# Mutations in a minibinder against a RICIN domain-containing protein

The target is a RICIN domain-containing protein from Streptomycetaceae.

Target sequence: MKRTSAIRFLAVAAATAALGFAGANPAAANGAVDWTNKMTGTCLDVNSKDYATMGPCTGDKNWYDVMQNDTNWIEFENGSDGRRCLDSNARGSVYVGPCDAPEKNNRYQRWSEEKWKGGWVLKNVATGRCLAIDKADVRTLPCNANNPWQFWE

Starting binder sequence: MEEIKEKYKKLPGLNKEEFKELVIDILSLIYERRESKPYSEKAVNKITDKIFDIADALNKKNFTEEDRKKILELFLEIFELFDKAEEELNQ

All structures and effects on binding described here are computed, and none has been tested by experiment.

## Asn45Asp

Asn45Asp, in the binder's third helix, is predicted to be neutral. Both side chains only graze target Asn146, so the added charge has little to act on. The starting design remains the baseline, the best design so far.

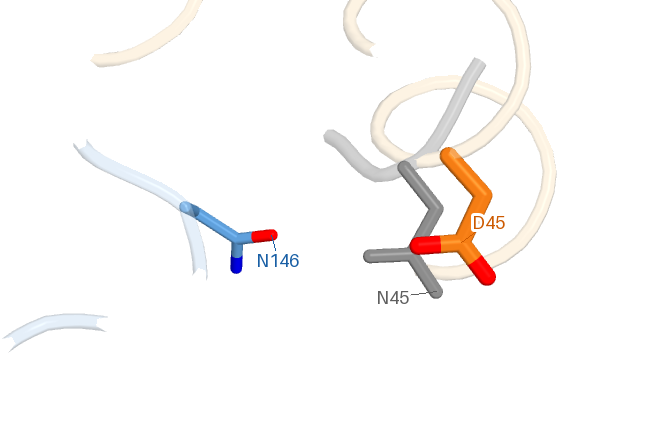
Asn45Asp beside target Asn146, with the old side chain gray, the new one orange and target residues blue. Throughout, dashed lines are the polar contacts of just the one model drawn; only those that persist from model to model count as bonds in the text.

## Asn59His

Asn59His, further along helix 3, is predicted to stabilize the complex. Asparagine hydrogen-bonds to the backbone of target Lys38 and Met39. Histidine keeps the Met39 bond and lies against target Met39, Thr40 and Gly41, suggesting that a ring usefully adds packing to polar recognition. This candidate becomes the baseline.

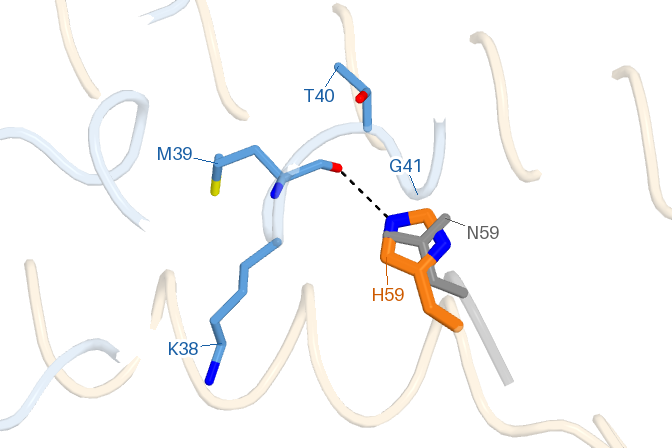
Asn59His with target Lys38, Met39, Thr40 and Gly41.

## Arg34Tyr

In helix 2, Arg34Tyr is predicted to be beneficial and is carried forward. Like arginine, tyrosine rests against target Asn146 and hydrogen-bonds to its backbone, but the stiffer side chain may do so at less cost in flexibility. Binder Thr48 also gains a hydrogen bond to Asn146, while binder Ala55 loses contact with target Met39.

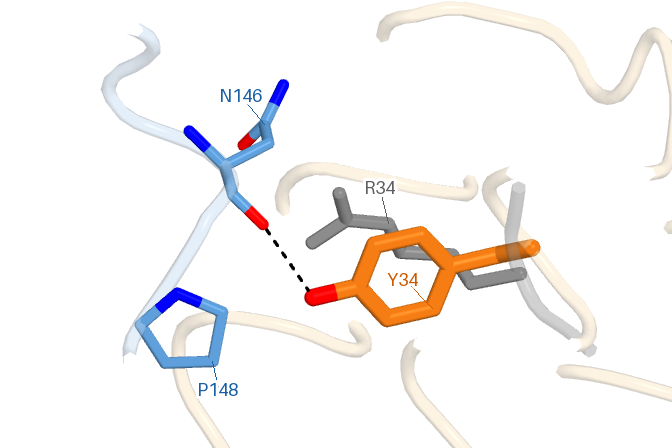
Arg34Tyr near target Asn146 and Pro148, with the old binder superimposed on the new pose.

## Glu41Asp

The Glu41Asp candidate ranks about level with the baseline and is not adopted. Neither acid makes a lasting contact with the target from this helix 3 position, and the charge is unchanged.

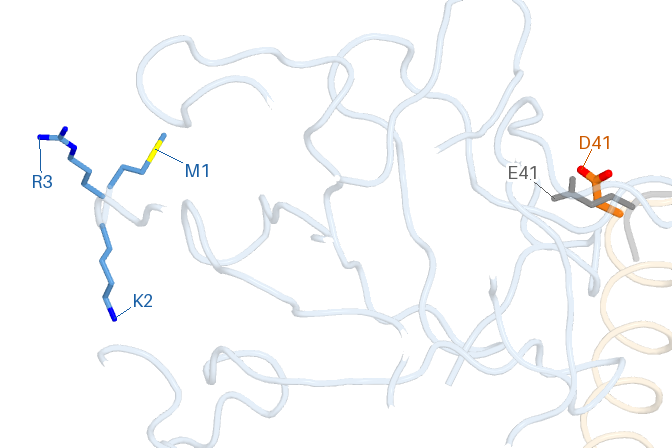
Glu41Asp with target Met1, Lys2 and Arg3.

## Leu27Tyr

Leu27Tyr is predicted to be severely damaging, so leucine stays. From helix 2, leucine makes a hydrophobic contact with target Met39. A larger ring bearing a hydroxyl may not fit there, although the variant cannot be placed reliably enough to show this.

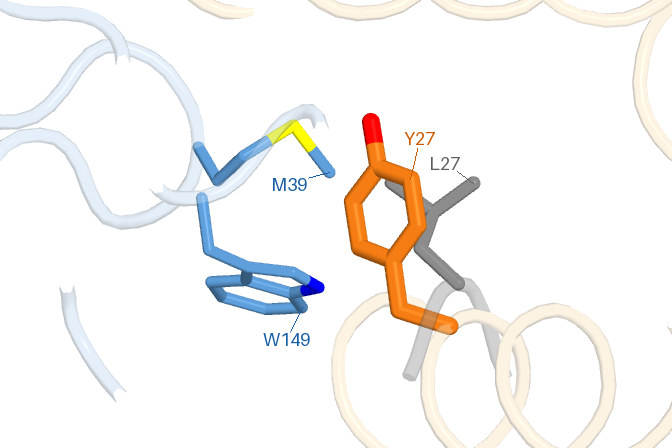
Leu27Tyr near target Met39 and Trp149, with the variant superimposed on the earlier design's pose.

## Tyr31Leu

With Tyr31Leu, the binder is predicted to bind far more weakly, and the mutation is discarded. This helix 2 tyrosine lies across target Asn147, Pro148 and Trp149. The variant's binding position is uncertain, but leucine probably cannot replace the broad, flat face that an aromatic ring offers to proline and tryptophan.

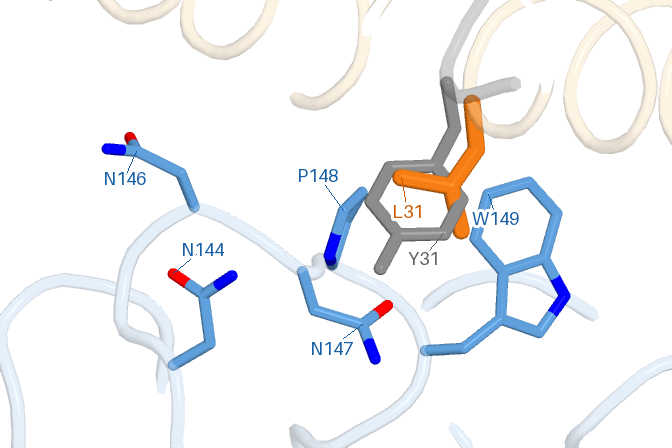
Tyr31Leu with target Asn144, Asn146, Asn147, Pro148 and Trp149.

## Tyr34Glu

Tyr34Glu is predicted to be deleterious, and the baseline keeps tyrosine. Glutamate loses the backbone hydrogen bond to target Asn146 and scarcely reaches that residue. Arginine and tyrosine are both longer and can donate a hydrogen bond, which a carboxylate cannot, so the site appears to favor a donor with reach.

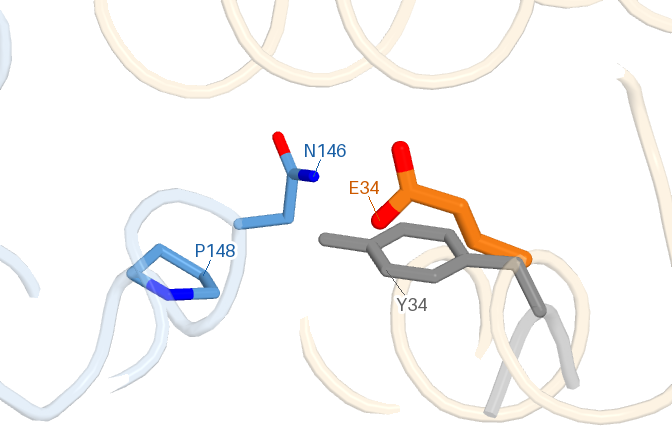
Tyr34Glu with target Asn146 and Pro148.

## Glu35Ser

The Glu35Ser candidate ranks better and becomes the baseline. In helix 2, glutamate only brushes target Asn144, and serine has no persistent partner. Removing a charge from the edge of the interface may help, but the contacts do not explain the gain.

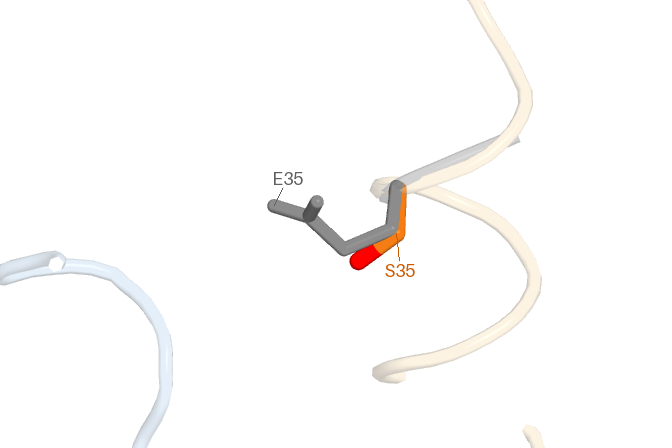
Glu35Ser, with the old binder superimposed on the new pose and no target residue near enough to draw.

## Asn45Val

Asn45Val is predicted to be tolerated, without benefit, and is not kept. In the current baseline, Asn45 hydrogen-bonds to target Asn146, which valine hardly contacts. Binder Tyr34 also loses its packing against Asn146, and binder Thr48 its hydrogen bond to it. Together with the aspartate result, this suggests that position 45 contributes little.

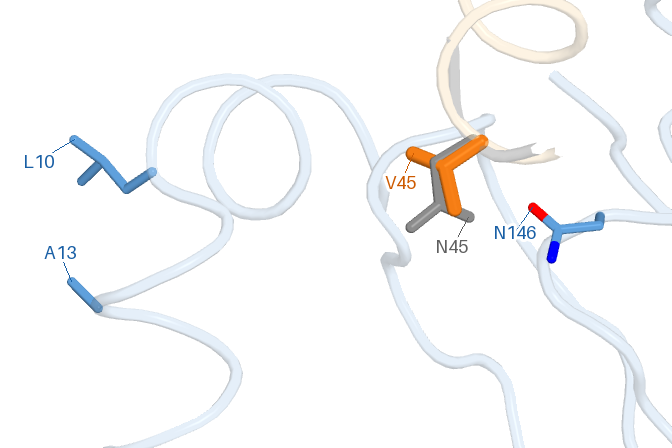
Asn45Val with target Leu10, Ala13 and Asn146.

## Ile51Phe

Ile51Phe is predicted to destabilize the complex greatly, so isoleucine is retained. From helix 3, it touches both target Met39 and Pro148. Phenylalanine is also hydrophobic but may be too bulky for that space; with no dependable model of the bound variant, this remains an inference.

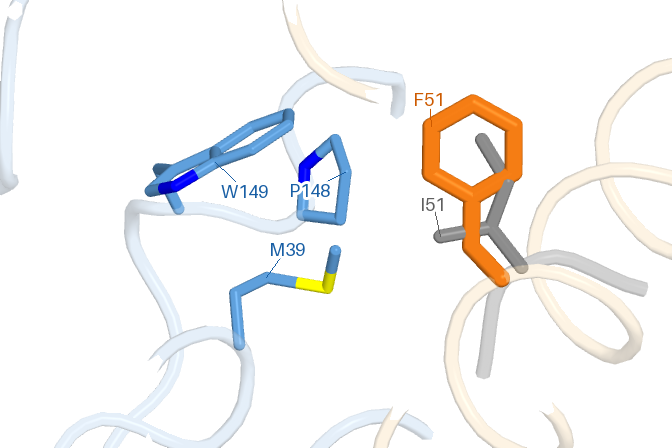
Ile51Phe with target Met39, Pro148 and Trp149.

## Lys42Glu

The charge reversal Lys42Glu, in helix 3, is predicted to be advantageous and joins the baseline. Neither side chain holds a contact with the target. Elsewhere, binder Ala55 now meets target Lys38, while binder Asp56 comes near the like charge of target Glu153. These mixed changes offer no clear explanation, and the effect may be indirect.

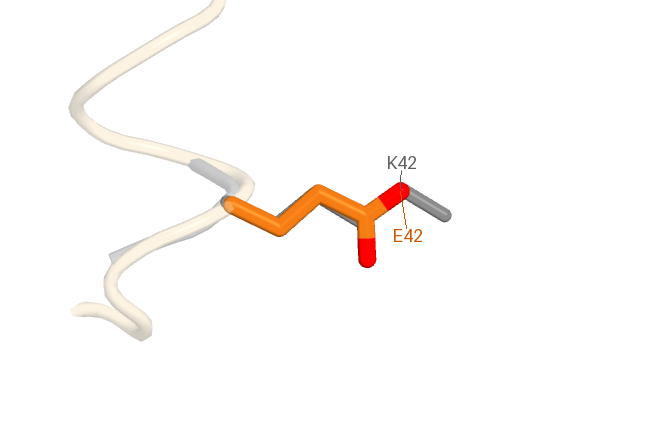
Lys42Glu, with no target residue near enough to draw.

## Ile24Met

Ile24Met ranks far worse and is dropped. In helix 2, isoleucine sits against target Thr40 and Trp149; methionine keeps both and adds Met39. Binder Phe52 and Ala55 also gain contact with Met39, and binder His59 bonds to the Thr40 backbone. However, binder Asn45 and Thr48 lose their hydrogen bonds to target Asn146, and Ala55 leaves target Lys38. The longer, more flexible side chain may shift the binder unfavorably despite the new contacts.

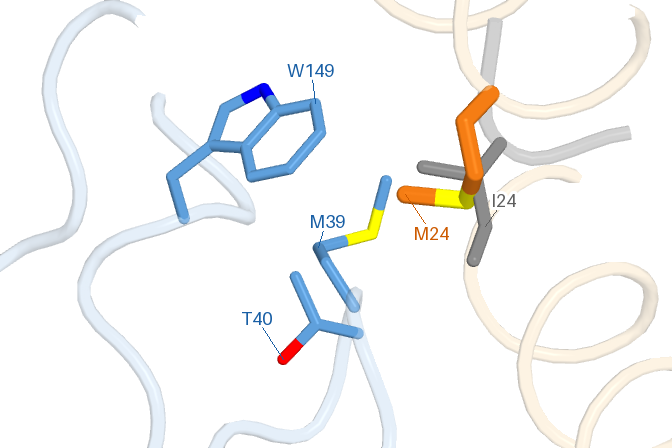
Ile24Met with target Met39, Thr40 and Trp149.

## Ala55Leu

The Ala55Leu candidate is predicted to bind more tightly and becomes the baseline. From helix 3, alanine touches only target Lys38, whereas leucine reaches Met39 too, plausibly filling a gap with nonpolar surface. Binder Thr48 gains packing against target Asn146, and binder His59 a bond to the Lys38 backbone. Binder Ile51 and Phe52 give up contacts with Met39 and Lys38, respectively.

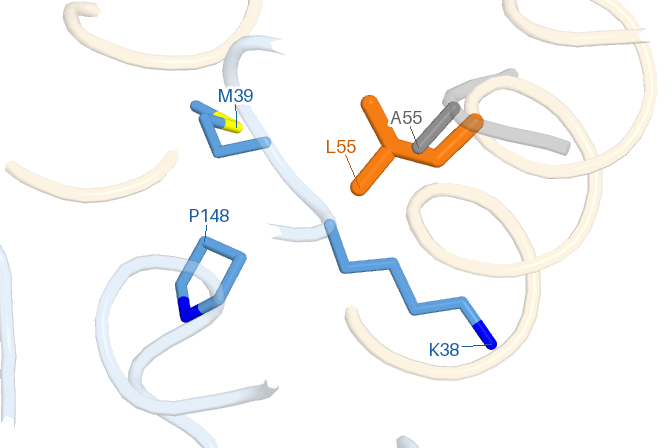
Ala55Leu with target Lys38, Met39 and Pro148.

## Leu55Met

Leu55Met is predicted to be neutral, and leucine stays. Methionine covers the same target residues, Lys38 and Met39, while binder Phe52 trades target Pro148 for Lys117. A nonpolar side chain of similar volume seems to serve equally well.

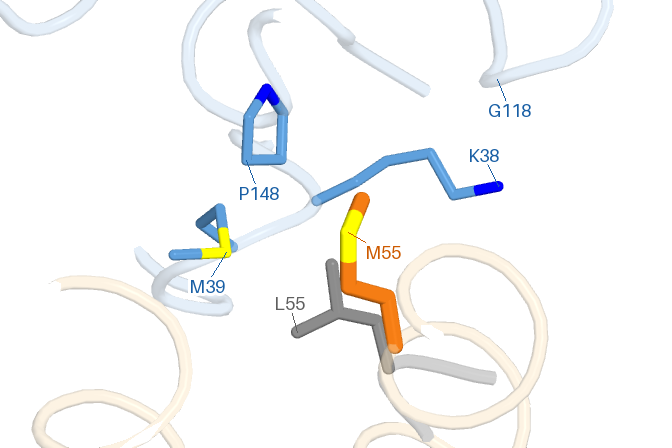
Leu55Met with target Lys38, Met39, Gly118 and Pro148.

## Phe52Met

No appreciable change is predicted for Phe52Met, which is not carried forward. Methionine preserves this helix 3 residue's contacts with target Gly118, Pro148 and Phe151 and adds Lys38. Hydrophobic coverage, more than aromaticity, appears to matter here.

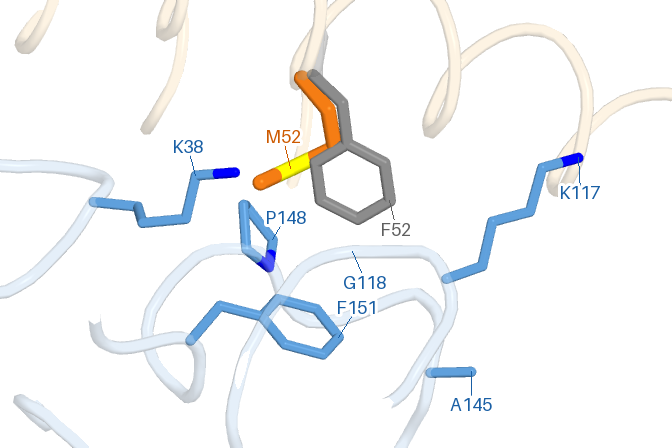
Phe52Met with target Lys38, Lys117, Gly118, Ala145, Pro148 and Phe151.

## Leu55Phe

Leu55Phe is predicted to destabilize the complex, leaving the baseline unchanged. The ring keeps target Lys38 and Met39 and extends to Pro148, but binder Ile51 and Phe52 both lose that proline, with Phe52 gaining target Lys117. The salt bridge from binder Asp56 to Lys38 also disappears. The extra bulk probably displaces useful neighbors.

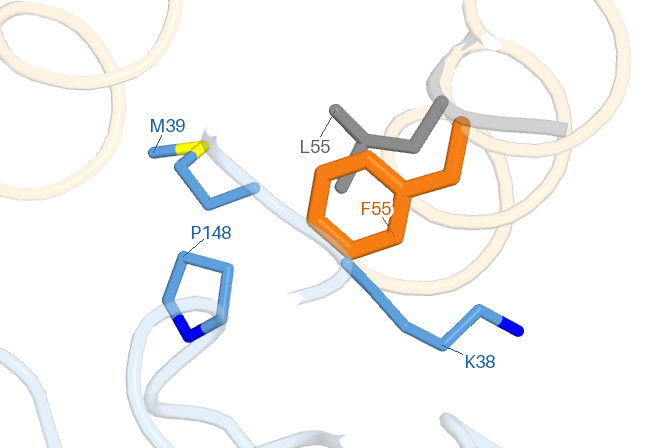
Leu55Phe near target Lys38, Met39 and Pro148, with the old binder superimposed on the new pose.

## Leu55Val

Leu55Val is predicted to be strongly deleterious and is set aside. Valine holds target Met39 but loses Lys38, while binder Ile24 gains target Trp149 and binder Ile51 gains Met39. Size alone is an unlikely explanation, since the smaller alanine served in earlier baselines. Valine's branching next to the backbone may suit both the helix and this site poorly.

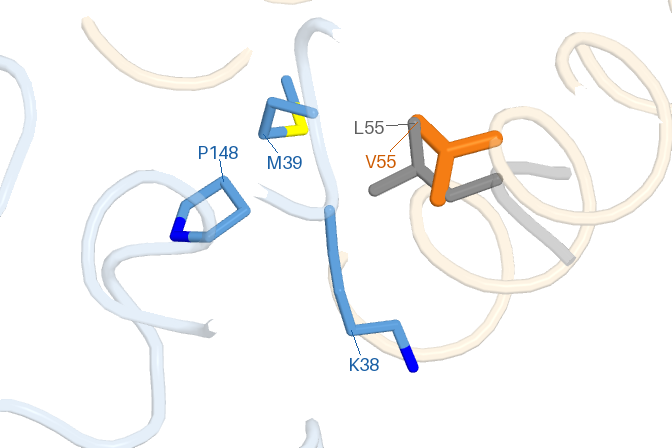
Leu55Val with target Lys38, Met39 and Pro148.

## The combined mutations and the target's preferences

The best design carries Arg34Tyr, Glu35Ser, Lys42Glu, Ala55Leu and Asn59His. It ranks far better than the starting binder, and its interface is predicted with confidence.

Final binder sequence: MEEIKEKYKKLPGLNKEEFKELVIDILSLIYERYSSKPYSEEAVNKITDKIFDILDALHKKNFTEEDRKKILELFLEIFELFDKAEEELNQ

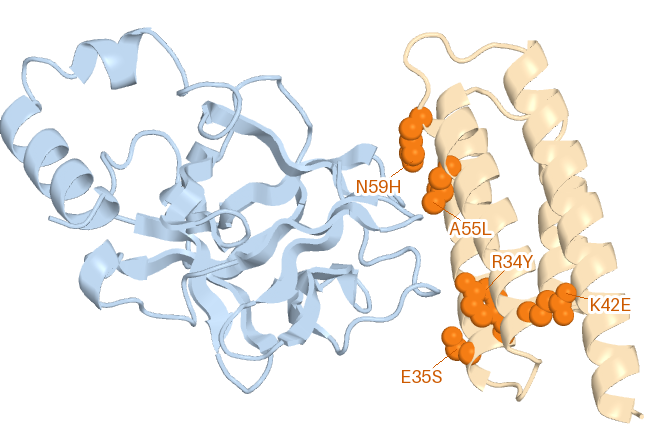
The final complex, with the target pale blue, the binder pale orange and side chains that differ from the start as orange spheres.

The predictions favor a closely fitted hydrophobic center over two target loops, around Met39 and Pro148. Binder Ile24, Leu27 and Ile51 supply aliphatic packing, and Tyr31 lays an aromatic face across target residues 146 to 149. Binder position 52 accepts phenylalanine or methionine, and position 55 does best with leucine or methionine against target Lys38 and Met39.

Around this center, the models favor side chains that both pack and hydrogen-bond to the target's backbone: binder Tyr34 at Asn146, and binder His59 at Lys38 and Met39. Binder Thr48 also bonds to Asn146, and binder Asp49 and Asp56 pair with target Lys117 and Lys38, though these three positions are not mutated. Away from the contact surface, binder Ser35 and Glu42 are preferred for unclear reasons, while positions 41 and 45 are indifferent to the substitutions tried.

In the binder, the predictions argue against aromatic bulk at 27, 51 and 55, methionine at 24, valine at 55, an acid at 34 and loss of the ring at 31.